The starting design is a helical minibinder of 63 residues, modelled with its first and third helices against the (R)-S-adenosyl-L-methionine hydrolase of Pyrococcus horikoshii.

Target sequence: MITLTTDFGLKGPYVGEMKVAMLRINPNAKIVDVTHSVTRHSILEGSFVMEQVVKYSPKGTVHVGVIDPGVGTERRAIVIEGDQYLVVPDNGLATLPLKHIKVKSVYEIIPDKIRKFTGWEISSTFHGRDIFGPAGALIEKGIHPEEFGREIPVDSIVKLNVEPRKEGDVWILKVIYIDDFGNVILNLENYEKPRTVELLDFNLRLPYLETYGLVEKGEMLALPGSHDYLEIAVNMGSAAERLNVKVGDELRVRLL

Starting binder: MEELNRLYDEIRTAALAKDKARKRALIAQFDVAYDAFMEAGEGTEEENHQARMMRHGVNGMRK

Predicted structure:
Amino acid sequence: MITLTTDFGLKGPYVGEMKVAMLRINPNAKIVDVTHSVTRHSILEGSFVMEQVVKYSPKGTVHVGVIDPGVGTERRAIVIEGDQYLVVPDNGLATLPLKHIKVKSVYEIIPDKIRKFTGWEISSTFHGRDIFGPAGALIEKGIHPEEFGREIPVDSIVKLNVEPRKEGDVWILKVIYIDDFGNVILNLENYEKPRTVELLDFNLRLPYLETYGLVEKGEMLALPGSHDYLEIAVNMGSAAERLNVKVGDELRVRLL
Amino acid sequence: MEELNRLYDEIRTAALAKDKARKRALIAQFDVAYDAFMEAGEGTEEENHQARMMRHGVNGMRK
């Protein structure tokens, strides 16, 4: 099974082109669309989305992620091989899903070797169709990544700086995702459940509750998210709008 | 929309009172009303968004 996570959107032909290219290589590919609506160029959002899928996917699943800002420095195209596979640009996208993979090896994809498998030229502007999709299709077909890549050190891959930090009793957290309801997901998991969550930057004390219904409409709370991260929400409202935060922002949080 | 809002408020009240039987009965009514509202396809984008938020909140109260 191959999963696809991109910021391509569905309006243009790009998702379709990538899938057709994959099916030319592996006609029996089982392709699952996770989303193509990751916020454009948001590597952190894409990383969160891929993490959620990895956690529920069977062993051997091949996760293709293409959030690949065309502006900036040259980056490697990589395959992370383990009990599951990641096929991603080496730009930090692997950061969160990698936490749930028993890594064996990492390979840098060699474009000329992919081209020998595909039989067509690689566009300088659409590596999803010409590199990442094809690499995923080859892996599901049983072609080992060493046949189209070279091994690189596992610790050489780019990681986003999203580990939670603690200074005394204060957590320094990042907003890693904002869902369609405006709920704010913070990069803290495996914490001892508090009675109260203090948002120091806002001088707010929030009840920590298991469900939204335990506060009045319009009231803010903290809760355990289904994604296993600490979540800030407003009952029938948007915490992101109320706090005026976006993905990537830092918050100082105390668990009481 | 008025029915969904009313049922959501009553479910919250039953949950806070720990009245599981009443909560469960109200959730069943909400589920029927929600499905009817969404199948009719007559809500504005904002109304559909609010309905989905209510359904999300109800899901958290099912236990």
């Amino acid at each position: 099974m191959i999963t696809l996570t991109t910021d391509f959107g569905l309006k243009g032909p790009y998702v379709g082109e990538m899938k057709v290219a994959m099916l030319r290589i592996n006609p029996n590919a089982k392709i699952v669309d996770v989303t193509h609506s990751v916020t454009r160029h948001s590597i952190l959002e894409g990383s969160f989305v891929m993490e959620q899928v990895v956690k529920y996917s069977p062993k051997g699943t091949v996760h293709v992620g293409v959030i690949d800002p065309g502006v900036g420095t040259e980056r490697r195209a990589i395959v992370i091989e383990g009990d599951q596979y990641l096929v991603v640009p080496d730009n930090g996208l692997a950061t969160l899903p990698l936490k749930h993979i028993k890594v064996k090896s990492v390979y840098e994809i060699i474009p000329d070797k992919i081209r020998k498998f595909t039989g067509w030229e690689i566009s300088s502007t659409f590596h999803g169709r010409d590199i990442f999709g094809p690499a995923g299709a080859l892996i599901e077909k049983g072609i080992h990544p060493e046949e189209f890549g070279r091994e690189i050190p596992v610790d050489s891959i780019v990681k986003l700086n999203v580990e939670p930090r603690k200074e005394g009793d204060v957590w320094i957290l990042k907003v890693i995702y904002i869902d369609d309801f405006g709920n704010v997901i913070l990069n803290l998991e495996n914490y001892e459940k508090p009675r109260t969550v203090e948002l120091l930057d806002f001088n707010l004390r929030l009840p920590y509750l298991e469900t939204y219904g335990l506060v009045e409409k319009g009231e803010m709370l903290a809760l355990p998210g289904s994604h296993d991260y600490l979540e800030i929400a407003v009952n029938m409202g948007s915490a992101a709008e109320r706090l005026n935060v976006k993905v990537g922002d830092e918050l100082r949080v105390r668990l009481l | 929309m008025e029915e969904l809002n009313r049922l959501y408020d009553e479910i919250r009240t039953a949950a806070l009172a720990k009245d599981k039987a009443r909560k469960r009965a109200l959730i069943a009514q909400f589920d029927v009303a929600y499905d009817a509202f969404m199948e009719a396809g007559e809500g504005t984008e904002e109304e559909n968004h609010q309905a989905r938020m209510m359904r999300h909140g109800v899901n958290g109260m099912r236990k």

Helix 1 of the binder brings Y8, D9, R12 and L16 to the target's G213–K217 stretch, with Y8 also reaching N235 and M236. Helix 3 gathers H49, R52, M53 and H56 around the target's F181, and extends to M236, G237 and T211–G213.

The structures are computed, and every verdict rests on a prediction for the interface rather than a measured affinity. Each mutant is made from, and compared with, the best design so far, called the template.

## Mutant 1: R12K and H56A

R12K with H56A is predicted to weaken binding severely, leaving no reliable pose. In the template, R12 hydrogen-bonds to the target backbone at G213 and V215, while H56 lies against the target's F181 and Y212 and hydrogen-bonds to the latter. Lysine lacks arginine's broad array of donors and alanine lacks the ring, so either change could be responsible.

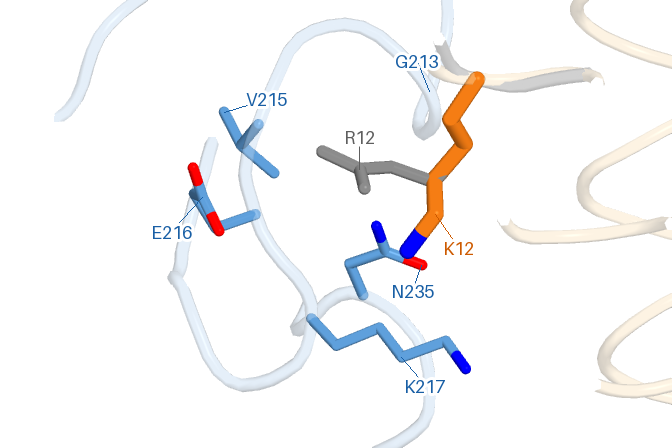
R12K, overlaid on the template's pose, near G213, V215 and E216, with the old side chain gray, the new one orange and target residues blue. In every panel, a dashed line is a polar contact in that particular model; a bond that most other predictions lack is treated as absent in the text.

## Mutant 2: L16R

L16R leaves predicted binding about the same. Arginine keeps leucine's contact with the target's L214 and adds a hydrogen bond to that residue's backbone, while the binder's R12 gains a salt bridge to the target's E216. These exposed polar contacts may only repay the cost of shedding water. The template stays.

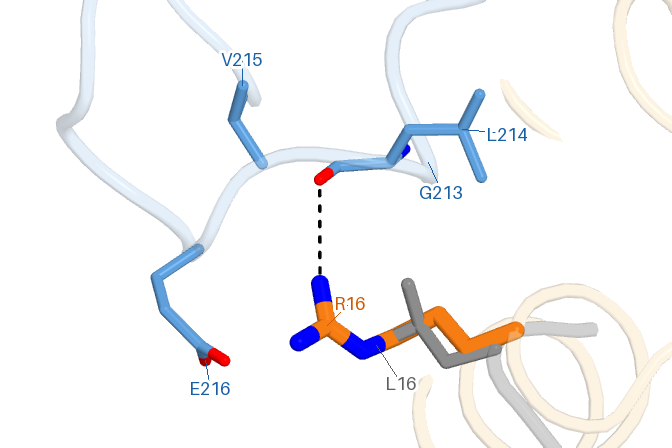
L16R beside the target's G213, L214, V215 and E216.

## Mutant 3: M53E

M53E gives a far poorer predicted binder, with no dependable placement on the target. The methionine on helix 3 nestles among the target's F181, M236 and G237. A carboxylate there would probably lose water with no positive partner to compensate.

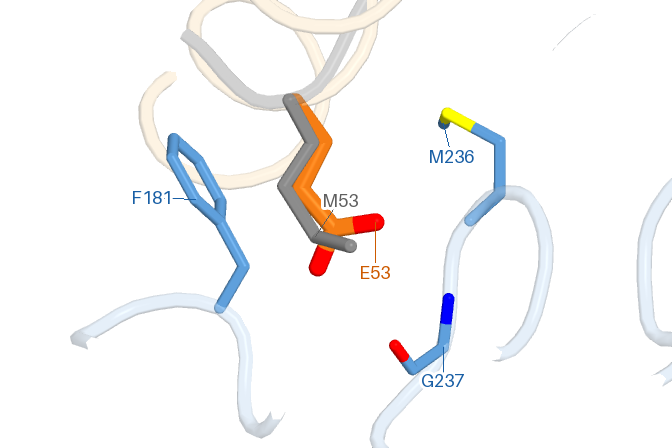
M53E among the target's F181, M236 and G237.

## Mutant 4: M53Q

M53Q is predicted to improve binding. Glutamine retains the contacts with the target's F181 and M236, and now hydrogen-bonds to the backbone of G237. The salt bridge from the binder's R12 to the target's E216 also appears. The site seems to welcome a neutral side chain of methionine's reach with a polar tip. This mutant becomes the template.

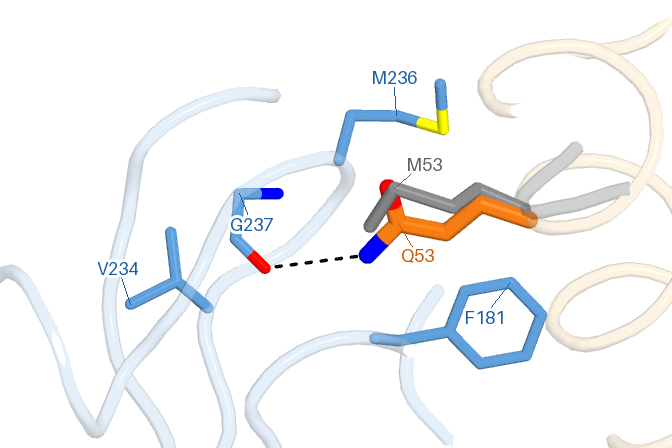
M53Q with the target's F181, V234, M236 and G237.

## Mutant 5: N5D and H56L

Together, N5D and H56L are computed to be favorable. On helix 1, a hydrogen bond from N5 to the target's K217 becomes a salt bridge from D5. On helix 3, leucine still touches the target's F181 and Y212, though histidine's hydrogen bond to Y212 goes, as does one from the binder's G60 backbone to the target's T211. Better charge pairing or a more hydrophobic contact could explain the gain, and both changes carry forward.

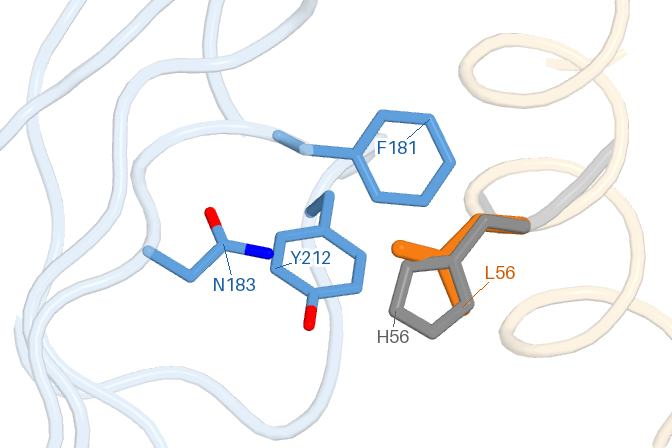
H56L next to the target's F181, N183 and Y212.

## Mutant 6: D9Y, R52Y and G60S

Combining D9Y, R52Y and G60S is predicted to impair binding greatly, and the pose becomes uncertain. D9Y removes a salt bridge to the target's K217, R52Y puts a rigid ring where a flexible chain meets F181, and G60S adds a side chain where the binder grazes T211. Their effects cannot be separated.

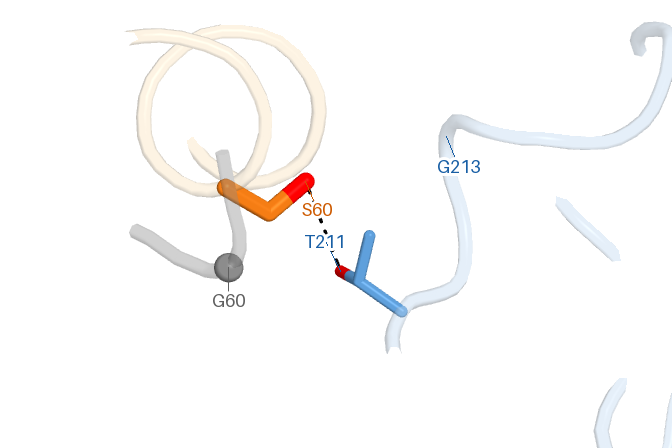
G60S near the target's T211 and G213.

## Mutant 7: A15Y, N48D and Q50V

With A15Y, N48D and Q50V, predicted binding is essentially unchanged. Tyrosine reaches from helix 1 to the target's T211 and L214, where alanine has no consistent contact. Position 48 makes no lasting contact in either form, and position 50 only brushes the target's M236. Meanwhile the binder's R12 loses its bridge to E216 and its M61 leaves G213, perhaps offsetting the gain. None of the changes is kept.

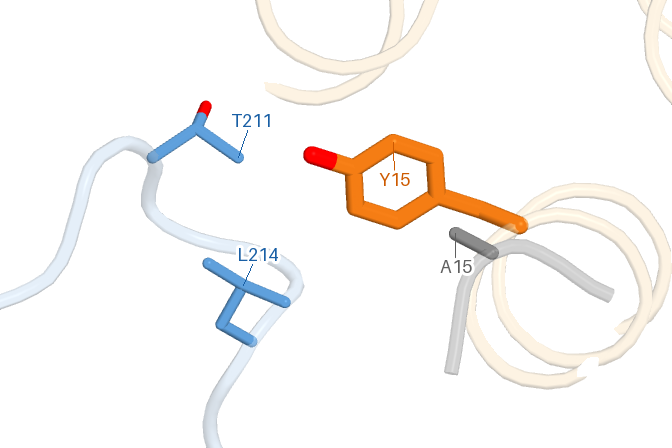
A15Y alongside the target's T211 and L214.

## Mutant 8: Q53E

Q53E is computed to be strongly unfavorable, with no trustworthy pose. Glutamate has nearly glutamine's shape but cannot donate a hydrogen bond to the target's G237 backbone. Methionine cannot either and is tolerated, so the likelier problem is negative charge beside the target's F181 and M236, with acidic D180 nearby.

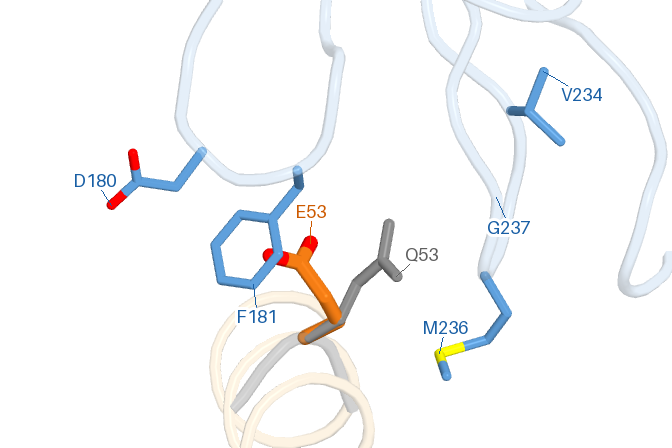
Q53E, overlaid on the template's pose, with the target's D180, F181, M236 and G237.

## Mutant 9: D5N, Q53M and L56R

The mutant carrying D5N, Q53M and L56R is a much poorer predicted binder and has no well-defined pose. The first two changes restore starting residues, giving up the template's salt bridge from position 5 to K217 and its hydrogen bond to G237. Since the starting design docks with those residues, suspicion falls on arginine's length and charge against the target's F181 and Y212, although L56R is not tested alone.

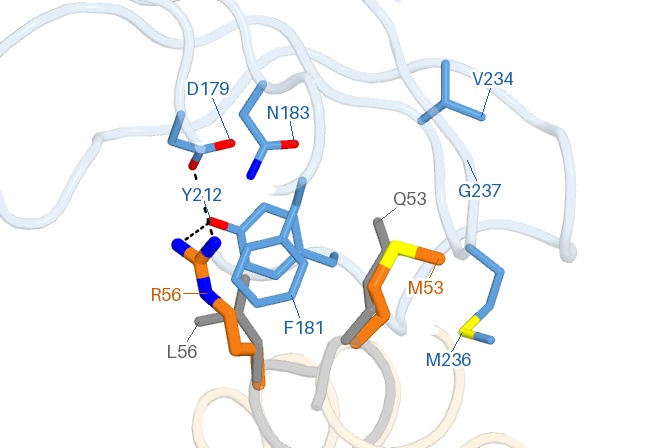
L56R and Q53M around the target's F181, Y212, M236 and G237.

## Mutant 10: A15Y

A15Y by itself is computed to be roughly neutral. The ring again settles against the target's T211 and L214, and the binder's M61 again loses touch with G213. One contact may simply be traded for another, and the template is retained.

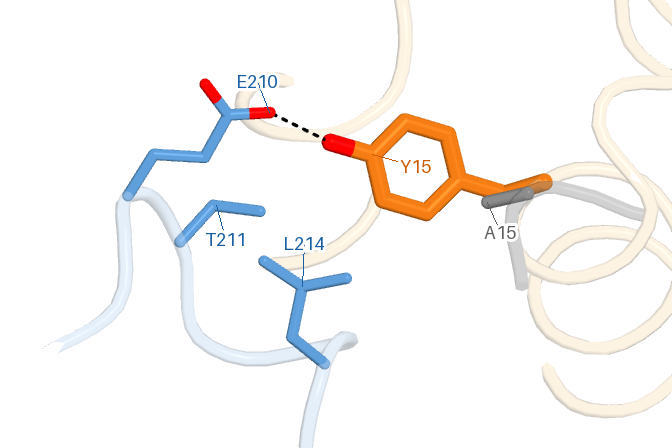
A15Y by the target's E210, T211 and L214.

## Mutant 11: A15Y, L16K and N48D

The combination of A15Y, L16K and N48D is predicted to strengthen binding. Y15 meets the target's T211 and L214 and this time hydrogen-bonds to E210. K16 preserves leucine's contact with L214 and adds a salt bridge to E216. The binder's D48 has no regular partner, and its M61 comes away from G213.

L16K is what distinguishes this from the other A15Y mutants, and lysine's nonpolar stem and charged tip suit a leucine lying near a glutamate. But it is never tried alone, and arginine here makes no difference on the starting design, so the gain may need the combination. All three changes enter the template.

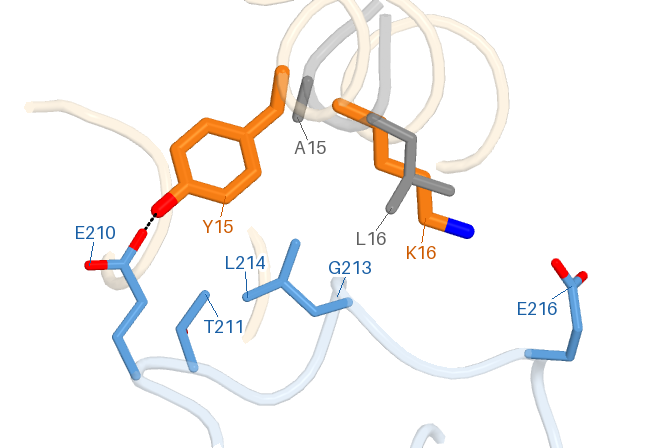
L16K and A15Y with the target's E210, T211, L214 and E216.

## Mutant 12: R12K, H49F and Q50I

R12K, H49F and Q50I together are predicted to impair binding sharply, and no convincing pose emerges. The template's R12 engages both the target's G213 and V215 backbone and the E216 side chain, which a single amine would struggle to match. Still, H49F alters a contact with the target's F181 and Q50I adds branching at the edge of M236, so the cause is unresolved.

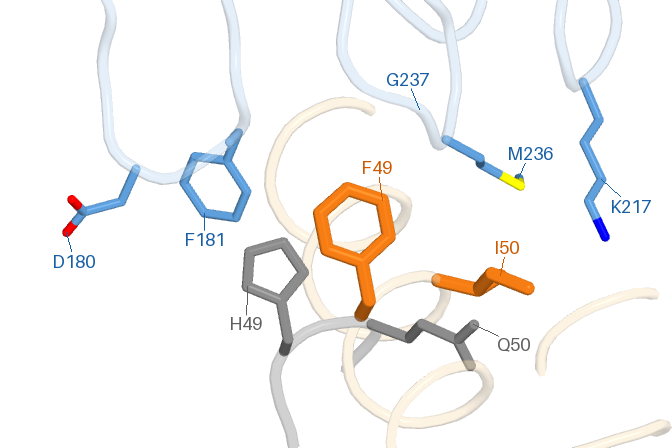
H49F and Q50I near the target's D180, F181 and M236.

## Mutant 13: R52V

R52V is predicted to weaken binding substantially. Valine still touches the target's F181, as arginine does, so the contacts alone do not explain the drop. Arginine may cover the ring more fully or offer a cation–π interaction, and β-branched valine is also less suited to a helix.

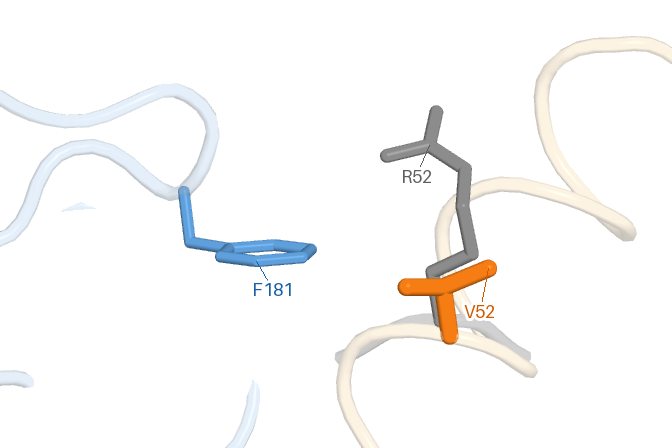
R52V against the target's F181.

## Mutant 14: D9I and R12K

Pairing D9I with R12K is computed to be highly unfavorable, and the binder cannot be placed with confidence. Isoleucine cannot form D9's salt bridge to the target's K217, and lysine probably cannot sustain R12's network with G213, V215 and E216. Both changes disturb the polar face of helix 1, and either might suffice.

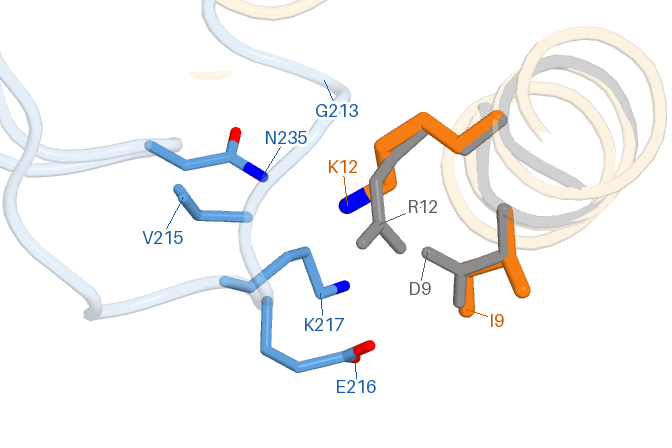
R12K and D9I, overlaid on the template's pose, near the target's G213, V215, E216 and K217.

## Mutant 15: L56Q

L56Q makes little difference to predicted binding. Glutamine keeps leucine's contacts with the target's F181 and Y212 and adds hydrogen bonds to N183 and Y212. These plausibly just balance the cost of burying an amide, suggesting that this position accepts polar or nonpolar side chains of moderate size. The template keeps leucine.

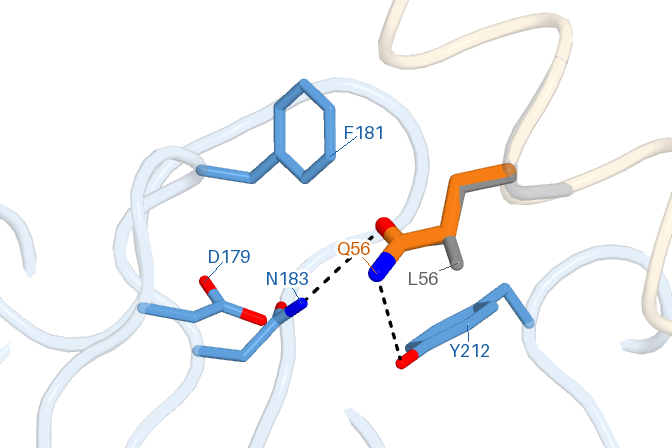
L56Q among the target's F181, N183 and Y212.

## Mutant 16: R12K, Y15N and G57W

R12K with Y15N and G57W yields a far poorer predicted binder whose pose is unresolved. Besides the loss of arginine's network, asparagine is probably too short to replace Y15 at the target's E210, T211 and L214. Tryptophan may also collide where G57 skims the target's T211 and Y212. Every R12K mutant fares badly, but each carries other changes too.

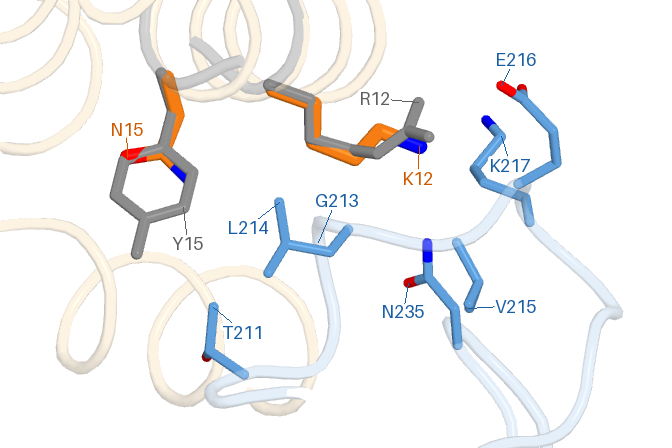
R12K and Y15N, overlaid on the template's pose, with the target's T211, G213, L214, V215 and E216.

## Mutant 17: Y8F

Y8F is predicted to impair binding drastically, leaving the pose in doubt. The template's Y8 rests against the target's K217 and M236 and hydrogen-bonds to N235. Phenylalanine removes only the hydroxyl, which points to that hydrogen bond as an important anchor for helix 1.

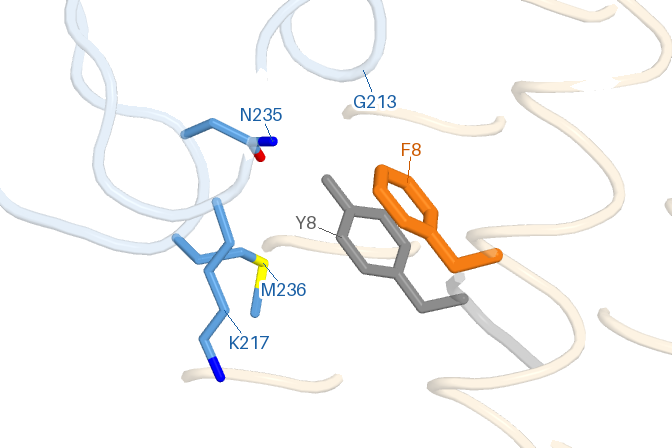
Y8F beside the target's K217, N235 and M236.

## Mutant 18: Y8S

Y8S is computed to be very unfavorable, again without a reliable pose. Serine has a hydroxyl, but probably holds it too far from the target's N235, and has no ring to lay against K217 and M236. The position seems to need both ring and hydroxyl.

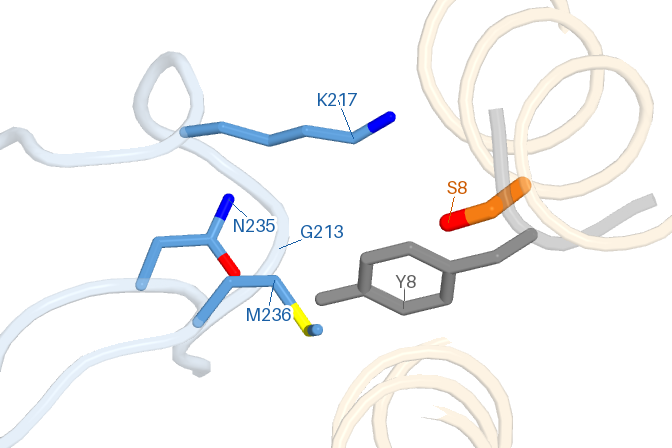
Y8S with the target's K217, N235 and M236.

## The resulting design

The best design is mutant 11, which carries N5D, A15Y, L16K, N48D, M53Q and H56L. It is a far better predicted binder than the starting design, and its interface is modelled with confidence.

Final binder: MEELDRLYDEIRTAYKAKDKARKRALIAQFDVAYDAFMEAGEGTEEEDHQARQMRLGVNGMRK

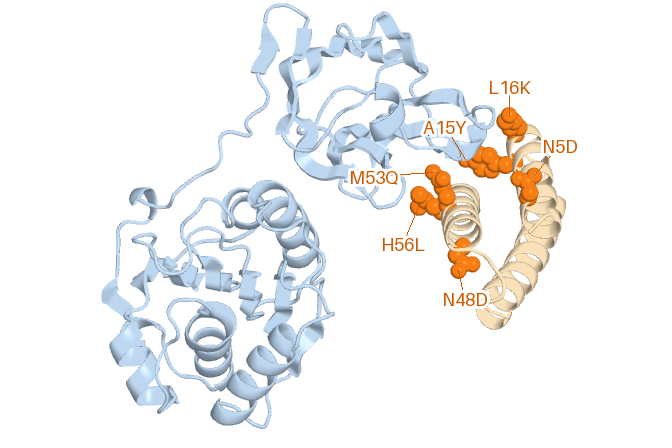
The final complex, with the target pale blue, the binder pale orange and the side chains that differ from the start as orange spheres.

## What this target wants

On helix 1, the predictions favor tyrosine at position 8, with its ring against the target's K217 and M236 and its hydroxyl at N235. They favor keeping R12 for the target's G213–E216 stretch and acidic residues at 5 and 9 for K217, although those positions are only varied alongside others. Y15 and K16 extend the interface over the target's E210, L214 and E216, with a predicted benefit seen only in combination.

On helix 3, the predictions favor surrounding the target's F181 with H49, a long R52, a neutral glutamine at 53 that can also bond to the G237 backbone, and leucine or glutamine at 56 toward Y212. The binder's M54 stays against the target's M236 and is untested.

The clearest things to avoid are glutamate at 53, valine at 52, and loss of either ring or hydroxyl at 8, with lysine at 12 a strong suspect. Extra hydrogen bonds do not by themselves promise better predicted binding, as L16R and L56Q show.